A histidine lay on a strand in the middle of the binding site, with a glutamate nearby and small nonpolar side chains and a phenylalanine to one side. The target was a DUF3060 domain-containing protein from Mycolicibacterium, and the binder a 124-residue nanobody.

Target sequence: MAAAGVIALPLALTVGMPGAAAKNGDTHVTGQGIEQTLDCNNSTLFVNGTDIHVNALGTCWAVTVQGSSNVVVADNVINDITVYGYDQTVFYKNGDPLLVDRGRELQMTNQIARVPA

Starting nanobody: QVQLVESGGGLVQAGGSLRLSCAASGRDSSILAMGWFRQAPGKEREFVAAILLIGGKTYYADSVKGRFTISRDNAKNTVYLQMNSLKPEDTAVYYCAASTLLTFYYRAERVAYWGQGTQVTVSS

Modelled complex:
């Protein structure tokens, strides 16, 4: 108890983790008809365009997709997945992100789903 | 290394149905999609249908939409192509394909593994 951070969890836990995992900048994929495999490295992944396909390895802090007909397959997403536009697809294997589909209110069809690894 | 083995081809009359199977043996964890291409005599190999191995999103060539259905048995690592309302212009050798790219279905050059092909002949 006292040795374990004196009323607190181990010091390593409190030093590196100020409540929630911190993001590591931004990763942008922008264009048309692009396919890319990338390591998210705890960044926020922004996908903006049309017919973009991303295989996002590692951990994404967040995923934001804007445009149409984009597909993201992510290993792990921490904070949120936010989709604007239509015909967007985001599959994630792990994490418990907040899911936000801004296209649904306009009767636009998007898909955000946790899927098996 | 992956080997793809197609089955289910044959001769069928126009309006009929066939179901193709593609069994994948071996493992390559970098494979992201599987699907089907076809090649008629004197023509380039053309995309027919694809399915993403993660999430199961499907894609079809315009010429087969509404008539063909691609599906996958995750437990057996097998992909199927259900072909309904077959037409003489569907006559071709059908090739199973697997790729390490999500968009391989746009271009045959993006296919990492091909099957040997199975003949489908649709008589009028």
């Amino acid at each position: 108890m006292a040795a374990a951070g004196v009323i607190a969890l181990p010091l390593a836990l409190t030093v590196g983790m100020p409540g929630a995992a911190a993001k590591n900048g931004d990763t942008h994929v922008t264009g048309q008809g692009i396919e890319q495999t990338l390591d998210c490295n705890n960044s926020t992944l922004f996908v903006n365009g049309t017919d973009i396909h991303v295989n996002a390895l590692g951990t994404c802090w967040a995923v934001t997709v804007q445009g149409s007909s984009n597909v993201v397959v992510a290993d792990n997403v921490i904070n949120d997945i936010t989709v604007y536009g239509y015909d967007q697809t985001v599959f994630y294997k792990n994490g418990d992100p907040l899911l936000v589909d801004r296209g649904r209110e306009l009767q636009m069809t998007n898909q955000i789903a946790r899927v098996p690894a | 290394q992956v080997q793809l083995v197609e089955s289910g081809g044959g001769l069928v009359q126009a309006g009929g149905s066939l179901r193709l199977s593609c069994a994948a043996s071996g493992r390559d964890s970098s494979i992201l999609a599987m699907g089907w291409f076809r090649q008629a005599p004197g023509k380039e190999r053309e995309f027919v249908a694809a399915i993403l191995l993660i999430g199961g999103k499907t894609y079809y060539a315009d010429s087969v939409k509404g008539r063909f259905t691609i599906s996958r048995d995750n437990a057996k690592n097998t992909v199927y192509l259900q072909m309904n309302s077959l037409k003489p212009e569907d006559t071709a050798v059908y090739y199973c394909a697997a790729s390490t790219l999500l968009t391989f279905y746009y271009r045959a050059e993006r296919v990492a593994y091909w099957g040997q092909g199975t003949q489908v002949t649709v008589s009028s």

Structures and outcomes were computed, not measured, with each effect judged from a predicted interface. Numbering ran sequentially along each chain, without an antibody scheme.

At the start, the binder's CDR3 met that histidine, target H53, along with target E35 and D51. CDR2 covered target V71, V73, T89, F91 and K93, and CDR1 touched target N55. Each round began from the best design so far, called the template.

Round 1 made L32→E in CDR1. Of the two, template and variant, the better predicted binder was the template. The leucine had rested against target N55, whereas the variant could not be placed with confidence. A new negative charge near target E35 may have been unfavorable.

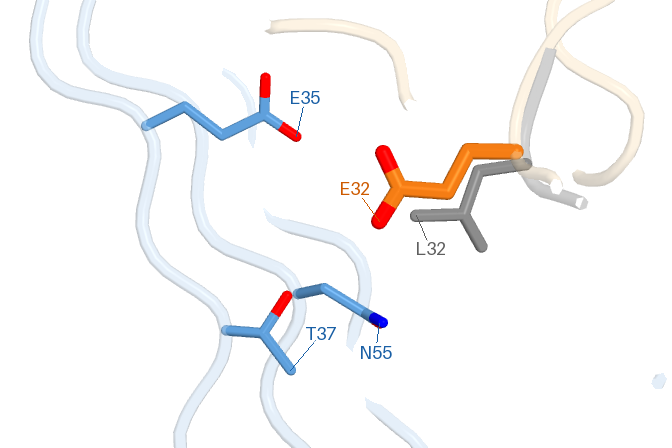
L32→E laid onto the template's pose, with the old side chain gray, the new one orange, and target E35, T37 and N55 blue. These views use one predicted model apiece and draw its polar contacts as dashes; a bond that most other predictions lack is treated as absent in the text.

In round 2, G55→A in CDR2 was expected to lower affinity. The glycine had only grazed target F91 and V115, and alanine left the binding mode uncertain. Perhaps there was no room for a methyl group, or the loop needed backbone angles that favor glycine.

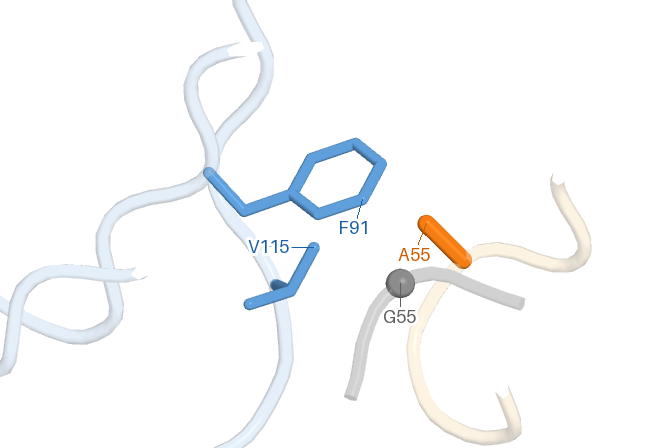
G55→A beside target F91 and V115.

Round 3 tried L101→M in CDR3, and the prediction placed it above the template. Both side chains lay against target E35, so the contacts did not explain the gain, though unbranched methionine may have settled there more easily. M101 was carried forward.

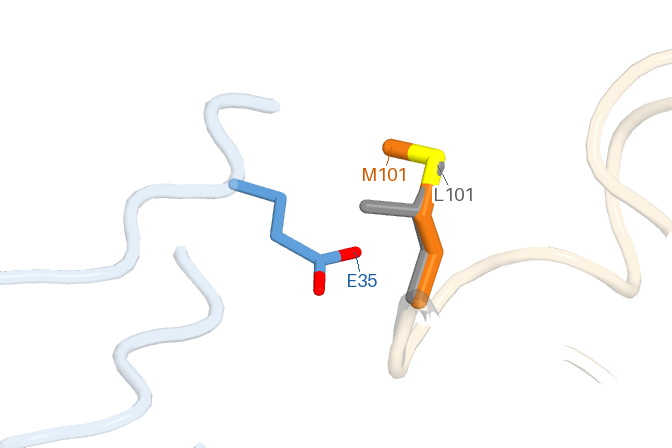
L101→M with target E35.

Round 4 made Y59→H in CDR2, a change that greatly decreased the binder's predicted affinity. In the template, the tyrosine was hydrogen bonded to target H53; with histidine, no reliable complex emerged. The shorter side chain probably could not reach as far as the tyrosine hydroxyl had.

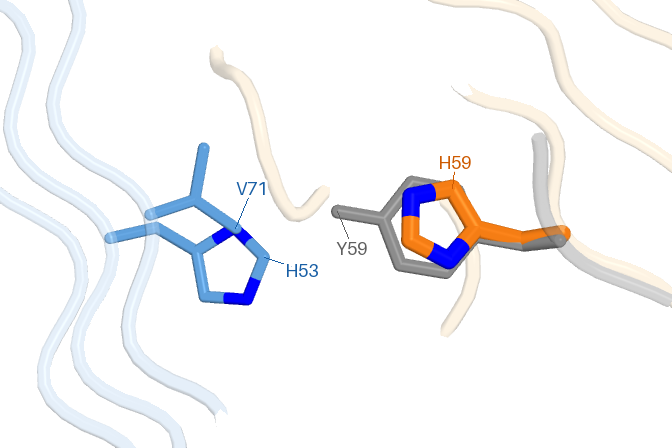
Y59→H near target H53 and V71.

Carrying T103→N in CDR3, the round 5 binder was predicted to bind far worse than the template. The threonine had held target E35 through both backbone and side-chain hydrogen bonds while leaning on target H53. The variant had no dependable pose. Asparagine is also polar, but its longer amide likely did not fit where a compact hydroxyl had.

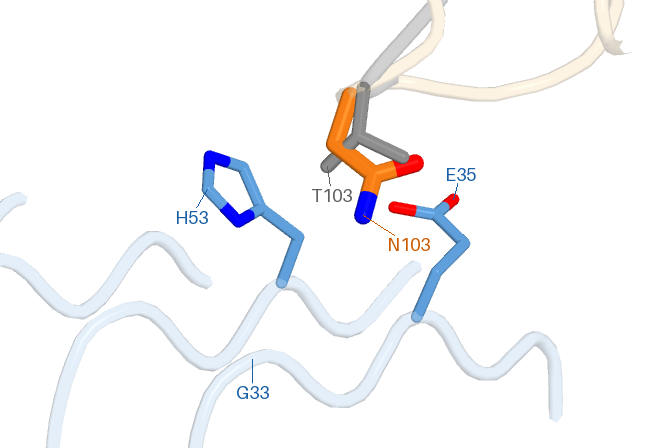
T103→N among target G33, E35 and H53.

Round 6 combined L52→R + K57→R in CDR2 with Y106→F in CDR3. Between this variant and the template, the template was by far the better predicted binder. Binder L52 had brushed target V71, K57 had lain across target V71, T89 and F91, and Y106 had hydrogen bonded to target D51. The variant's placement was uncertain. Two bulky arginines on a mostly nonpolar patch or the missing hydroxyl could have been responsible, but no substitution was isolated.

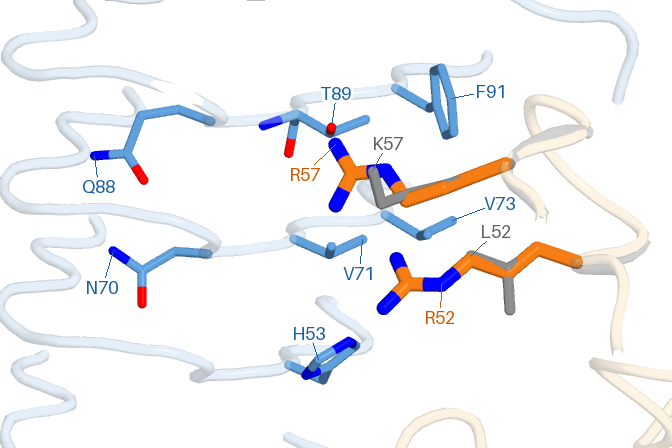
L52→R + K57→R laid onto the template's pose, near target H53, V71, V73, T89 and F91.

Round 7 introduced G56→T in CDR2, which raised affinity in silico. Where glycine had scarcely reached target F91, threonine formed a hydrogen bond to target Q111. Next door, binder K57 left target V71 and gained a salt bridge with target D87. The benefit plausibly came from both the new hydroxyl and the repositioned lysine. T56 joined the template.

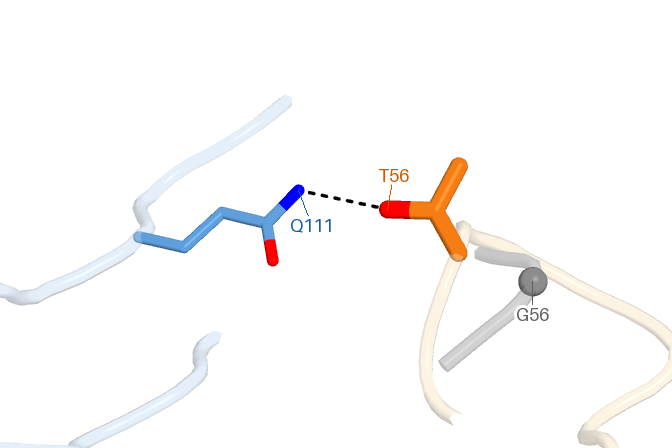
G56→T with target Q111.

Modelling of Y105→T in CDR3, in round 8, put it above the template. By then the tyrosine only skimmed target D51 and H53, and threonine made no lasting contact at all. Elsewhere, binder R110 gained a salt bridge with target E35, suggesting an indirect benefit from a shift in the loop. T105 was kept.

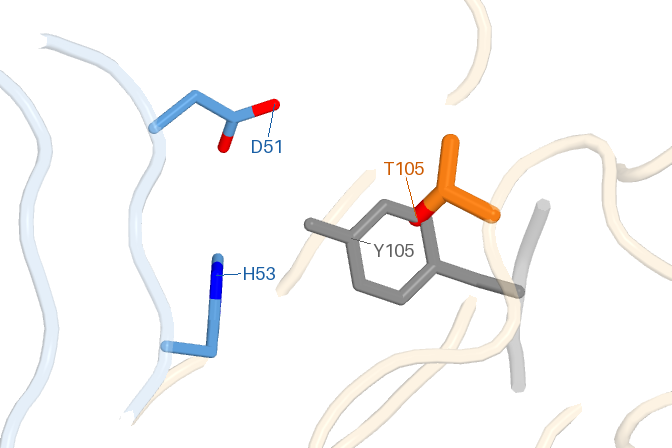
Y105→T near target D51 and H53.

In round 9, the I54→L change in CDR2 decreased the binder's computed affinity. Isoleucine had sat firmly against target K93 and V115. Leucine made only glancing contacts with those two and with target V73, F91 and P116. Since the two side chains are the same size, the position of the branch probably mattered.

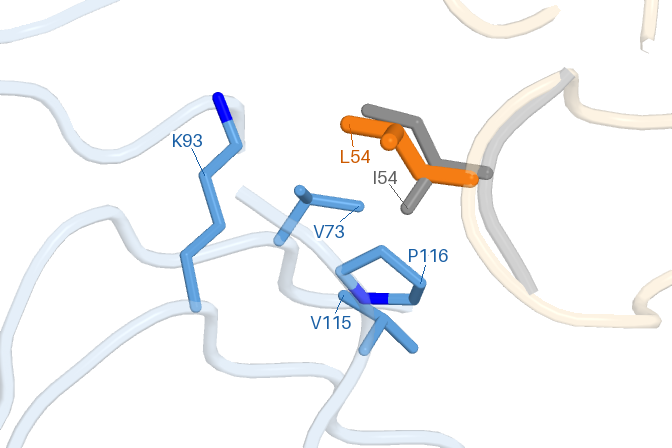
I54→L among target V73, K93, V115 and P116.

With K57→R + M101→L + L102→A, spanning CDR2 and CDR3, the round 10 binder was modelled as binding far worse than the template. K57 had paired with target D87 and rested on target F91, and M101 had touched target E35. L102 had made a backbone hydrogen bond to target E35 while nestling among target H53, V54, N55 and V73. No convincing pose remained. Alanine would have given up much of that packing, but the variant also reversed round 3 and altered the salt-bridging residue, so the causes could not be separated.

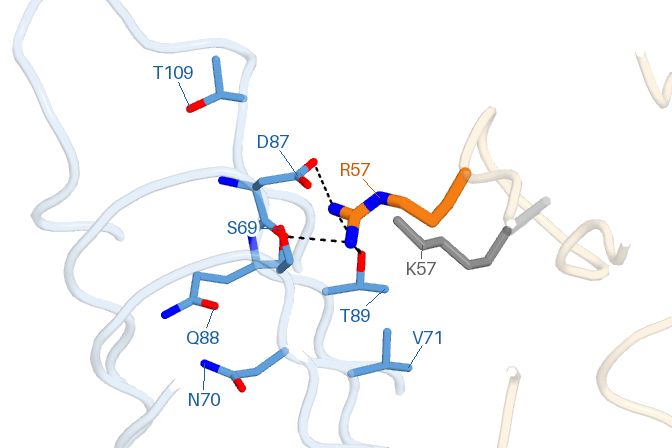
K57→R with nearby target residues including V71, D87 and T89.

Round 11 tested L102→Q alone. Of the pair, the template was much the stronger predicted binder. Glutamine could in principle have kept the backbone bond to target E35, yet the complex was no longer confidently predicted. This pointed to the side chain: the patch around target V54 and V73 apparently suited a hydrocarbon better than a polar amide.

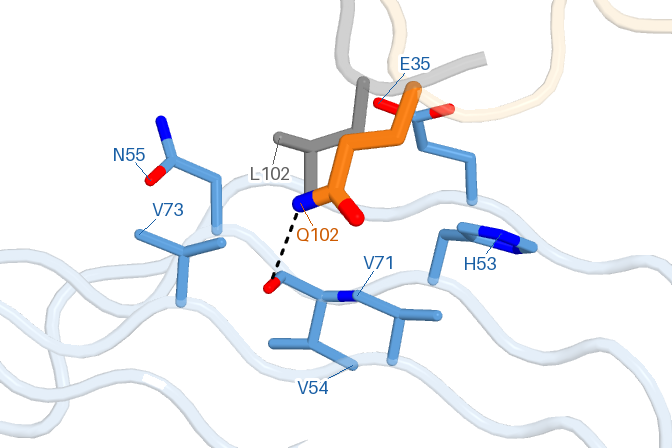
L102→Q among target E35, H53, V54, N55, V71 and V73.

In round 12, L53→V + T56→G in CDR2, with R110→N in CDR3, was expected to lower affinity sharply. Position 53 of the binder had no stable target contact before or after. Glycine gave up the hydrogen bond to target Q111, and asparagine the salt bridge to target E35. Binder K57 lost target D87 and returned to target V71, while binder L32 regained target N55. The lysine's retreat mirrored round 7, supporting a link with T56, although each substitution's share of the loss was unknown.

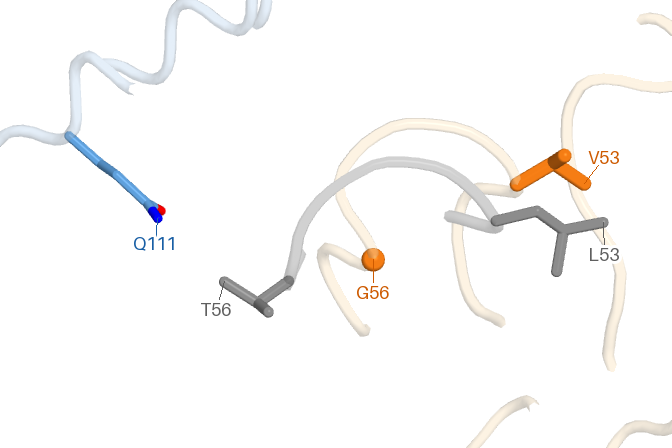
L53→V + T56→G, shown with target Q111.

Round 13 brought T103→S + T105→W + Y106→K into CDR3, and the calculation ranked the variant above the template. Serine kept the backbone bond to target E35 and the contact with target H53, and restored a side-chain hydrogen bond to that glutamate. Binder positions 105 and 106, both disengaged in the template, now reached the target. Tryptophan lay against target H53, while lysine formed a salt bridge with target D51 and hydrogen bonds to the backbone of target G33 and D51.

Binder L32 also regained target N55, whereas Y59 stopped packing against target H53 and R110 lost its salt bridge. A positive charge seemed well matched to the acidic target loop, but the credit belonged to the three substitutions together, and all were carried forward.

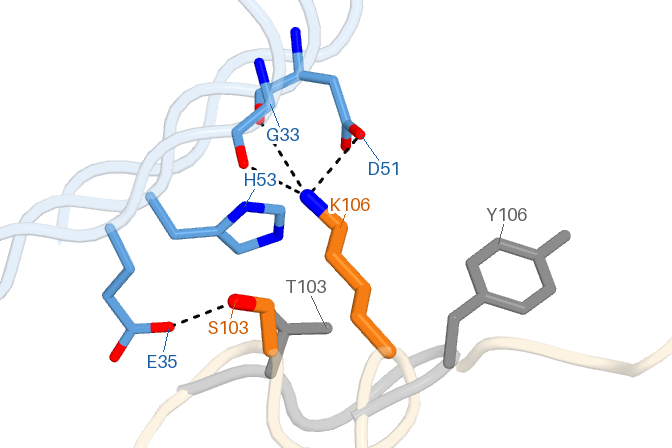
T103→S + Y106→K with target G33, E35, D51 and H53.

In round 14, Y59→F + L102→R + K106→T, across CDR2 and CDR3, greatly reduced the binder's predicted affinity. The variant could not be positioned reliably. Phenylalanine lacked the hydroxyl that had bonded to target H53, arginine put a charge where leucine had met target V73, and threonine could not form a salt bridge with target D51. Any of these might have contributed.

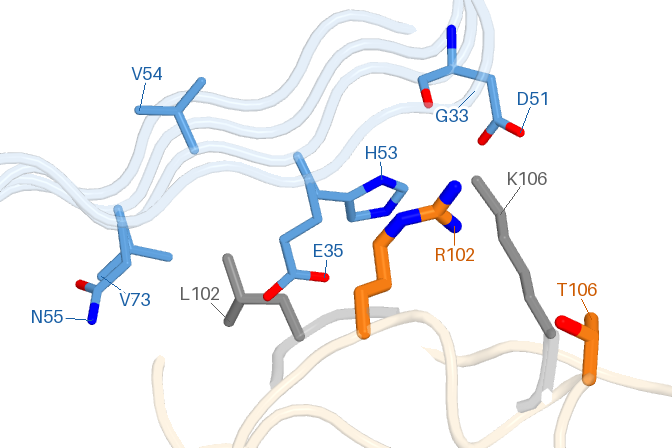
L102→R + K106→T laid onto the template's pose, near target G33, E35, D51, H53 and V73.

Bearing Y59→L in CDR2, the round 15 binder was computed to bind far worse than the template. The hydrogen bond to target H53 disappeared, leucine found no steady partner, and binder L102 slipped away from target N55. Together with round 4, this suggested that the position needed tyrosine's combination of reach and hydroxyl.

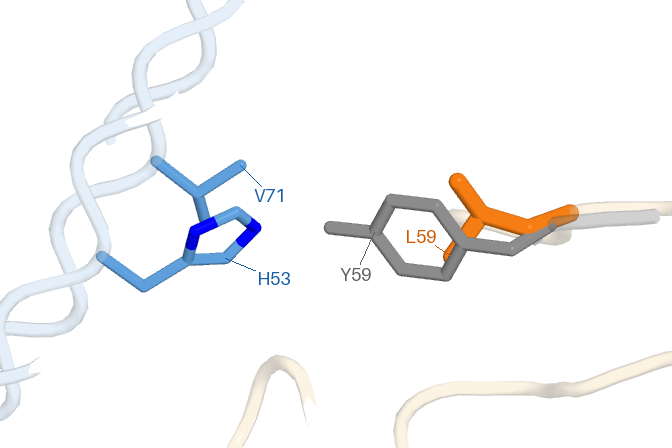
Y59→L near target H53 and V71.

Round 16 made I54→F in CDR2. Of the two designs, the better predicted binder was the template. Phenylalanine still lay against target K93 and V115, so local contacts did not explain the drop. Over in CDR3, binder K106 lost its hydrogen bond to the backbone of target D51, perhaps because the larger ring nudged the whole binder.

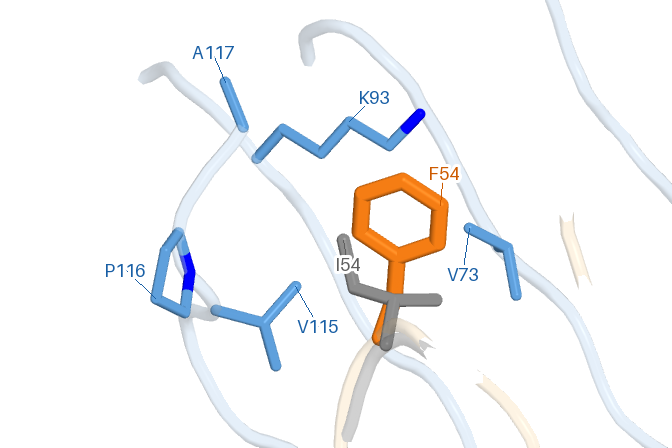
I54→F among target V73, K93, V115, P116 and A117.

The best design overall came from round 13 and differed from the start by G56→T + L101→M + T103→S + Y105→W + Y106→K. It was predicted to bind far better than the starting nanobody, with moderate confidence in its modelled interface.

Final nanobody: QVQLVESGGGLVQAGGSLRLSCAASGRDSSILAMGWFRQAPGKEREFVAAILLIGTKTYYADSVKGRFTISRDNAKNTVYLQMNSLKPEDTAVYYCAASTMLSFWKRAERVAYWGQGTQVTVSS

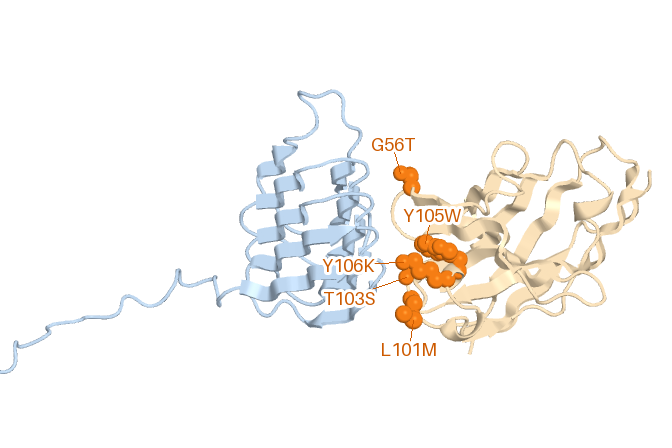
The whole final complex, with the target pale blue, the binder pale orange, and side chains that differ from the start as orange spheres.

The predictions favored a binder that gripped target E35 and H53 at the center of the site. That meant a nonpolar leucine at binder position 102 and a small hydroxyl side chain at 103, both with backbone bonds to the glutamate, plus methionine at 101 and a tyrosine at 59 reaching the histidine. Tryptophan at 105 and a lysine at 106 facing target D51 were favored as a set with S103. On the CDR2 side, the preferred arrangement was isoleucine at 54 against target K93 and V115, glycine at 55, threonine at 56 bonding to target Q111, and lysine at 57 between target D87 and F91.

The predictions argued against an acid at binder position 32, leucine or an aromatic ring at 54, even a methyl group at 55, shorter replacements for the tyrosine at 59, and amides at 102 or 103. Arginines at 52, 57 and 102 appeared only in combinations that fared poorly, which was grounds for caution but did not establish their individual effects.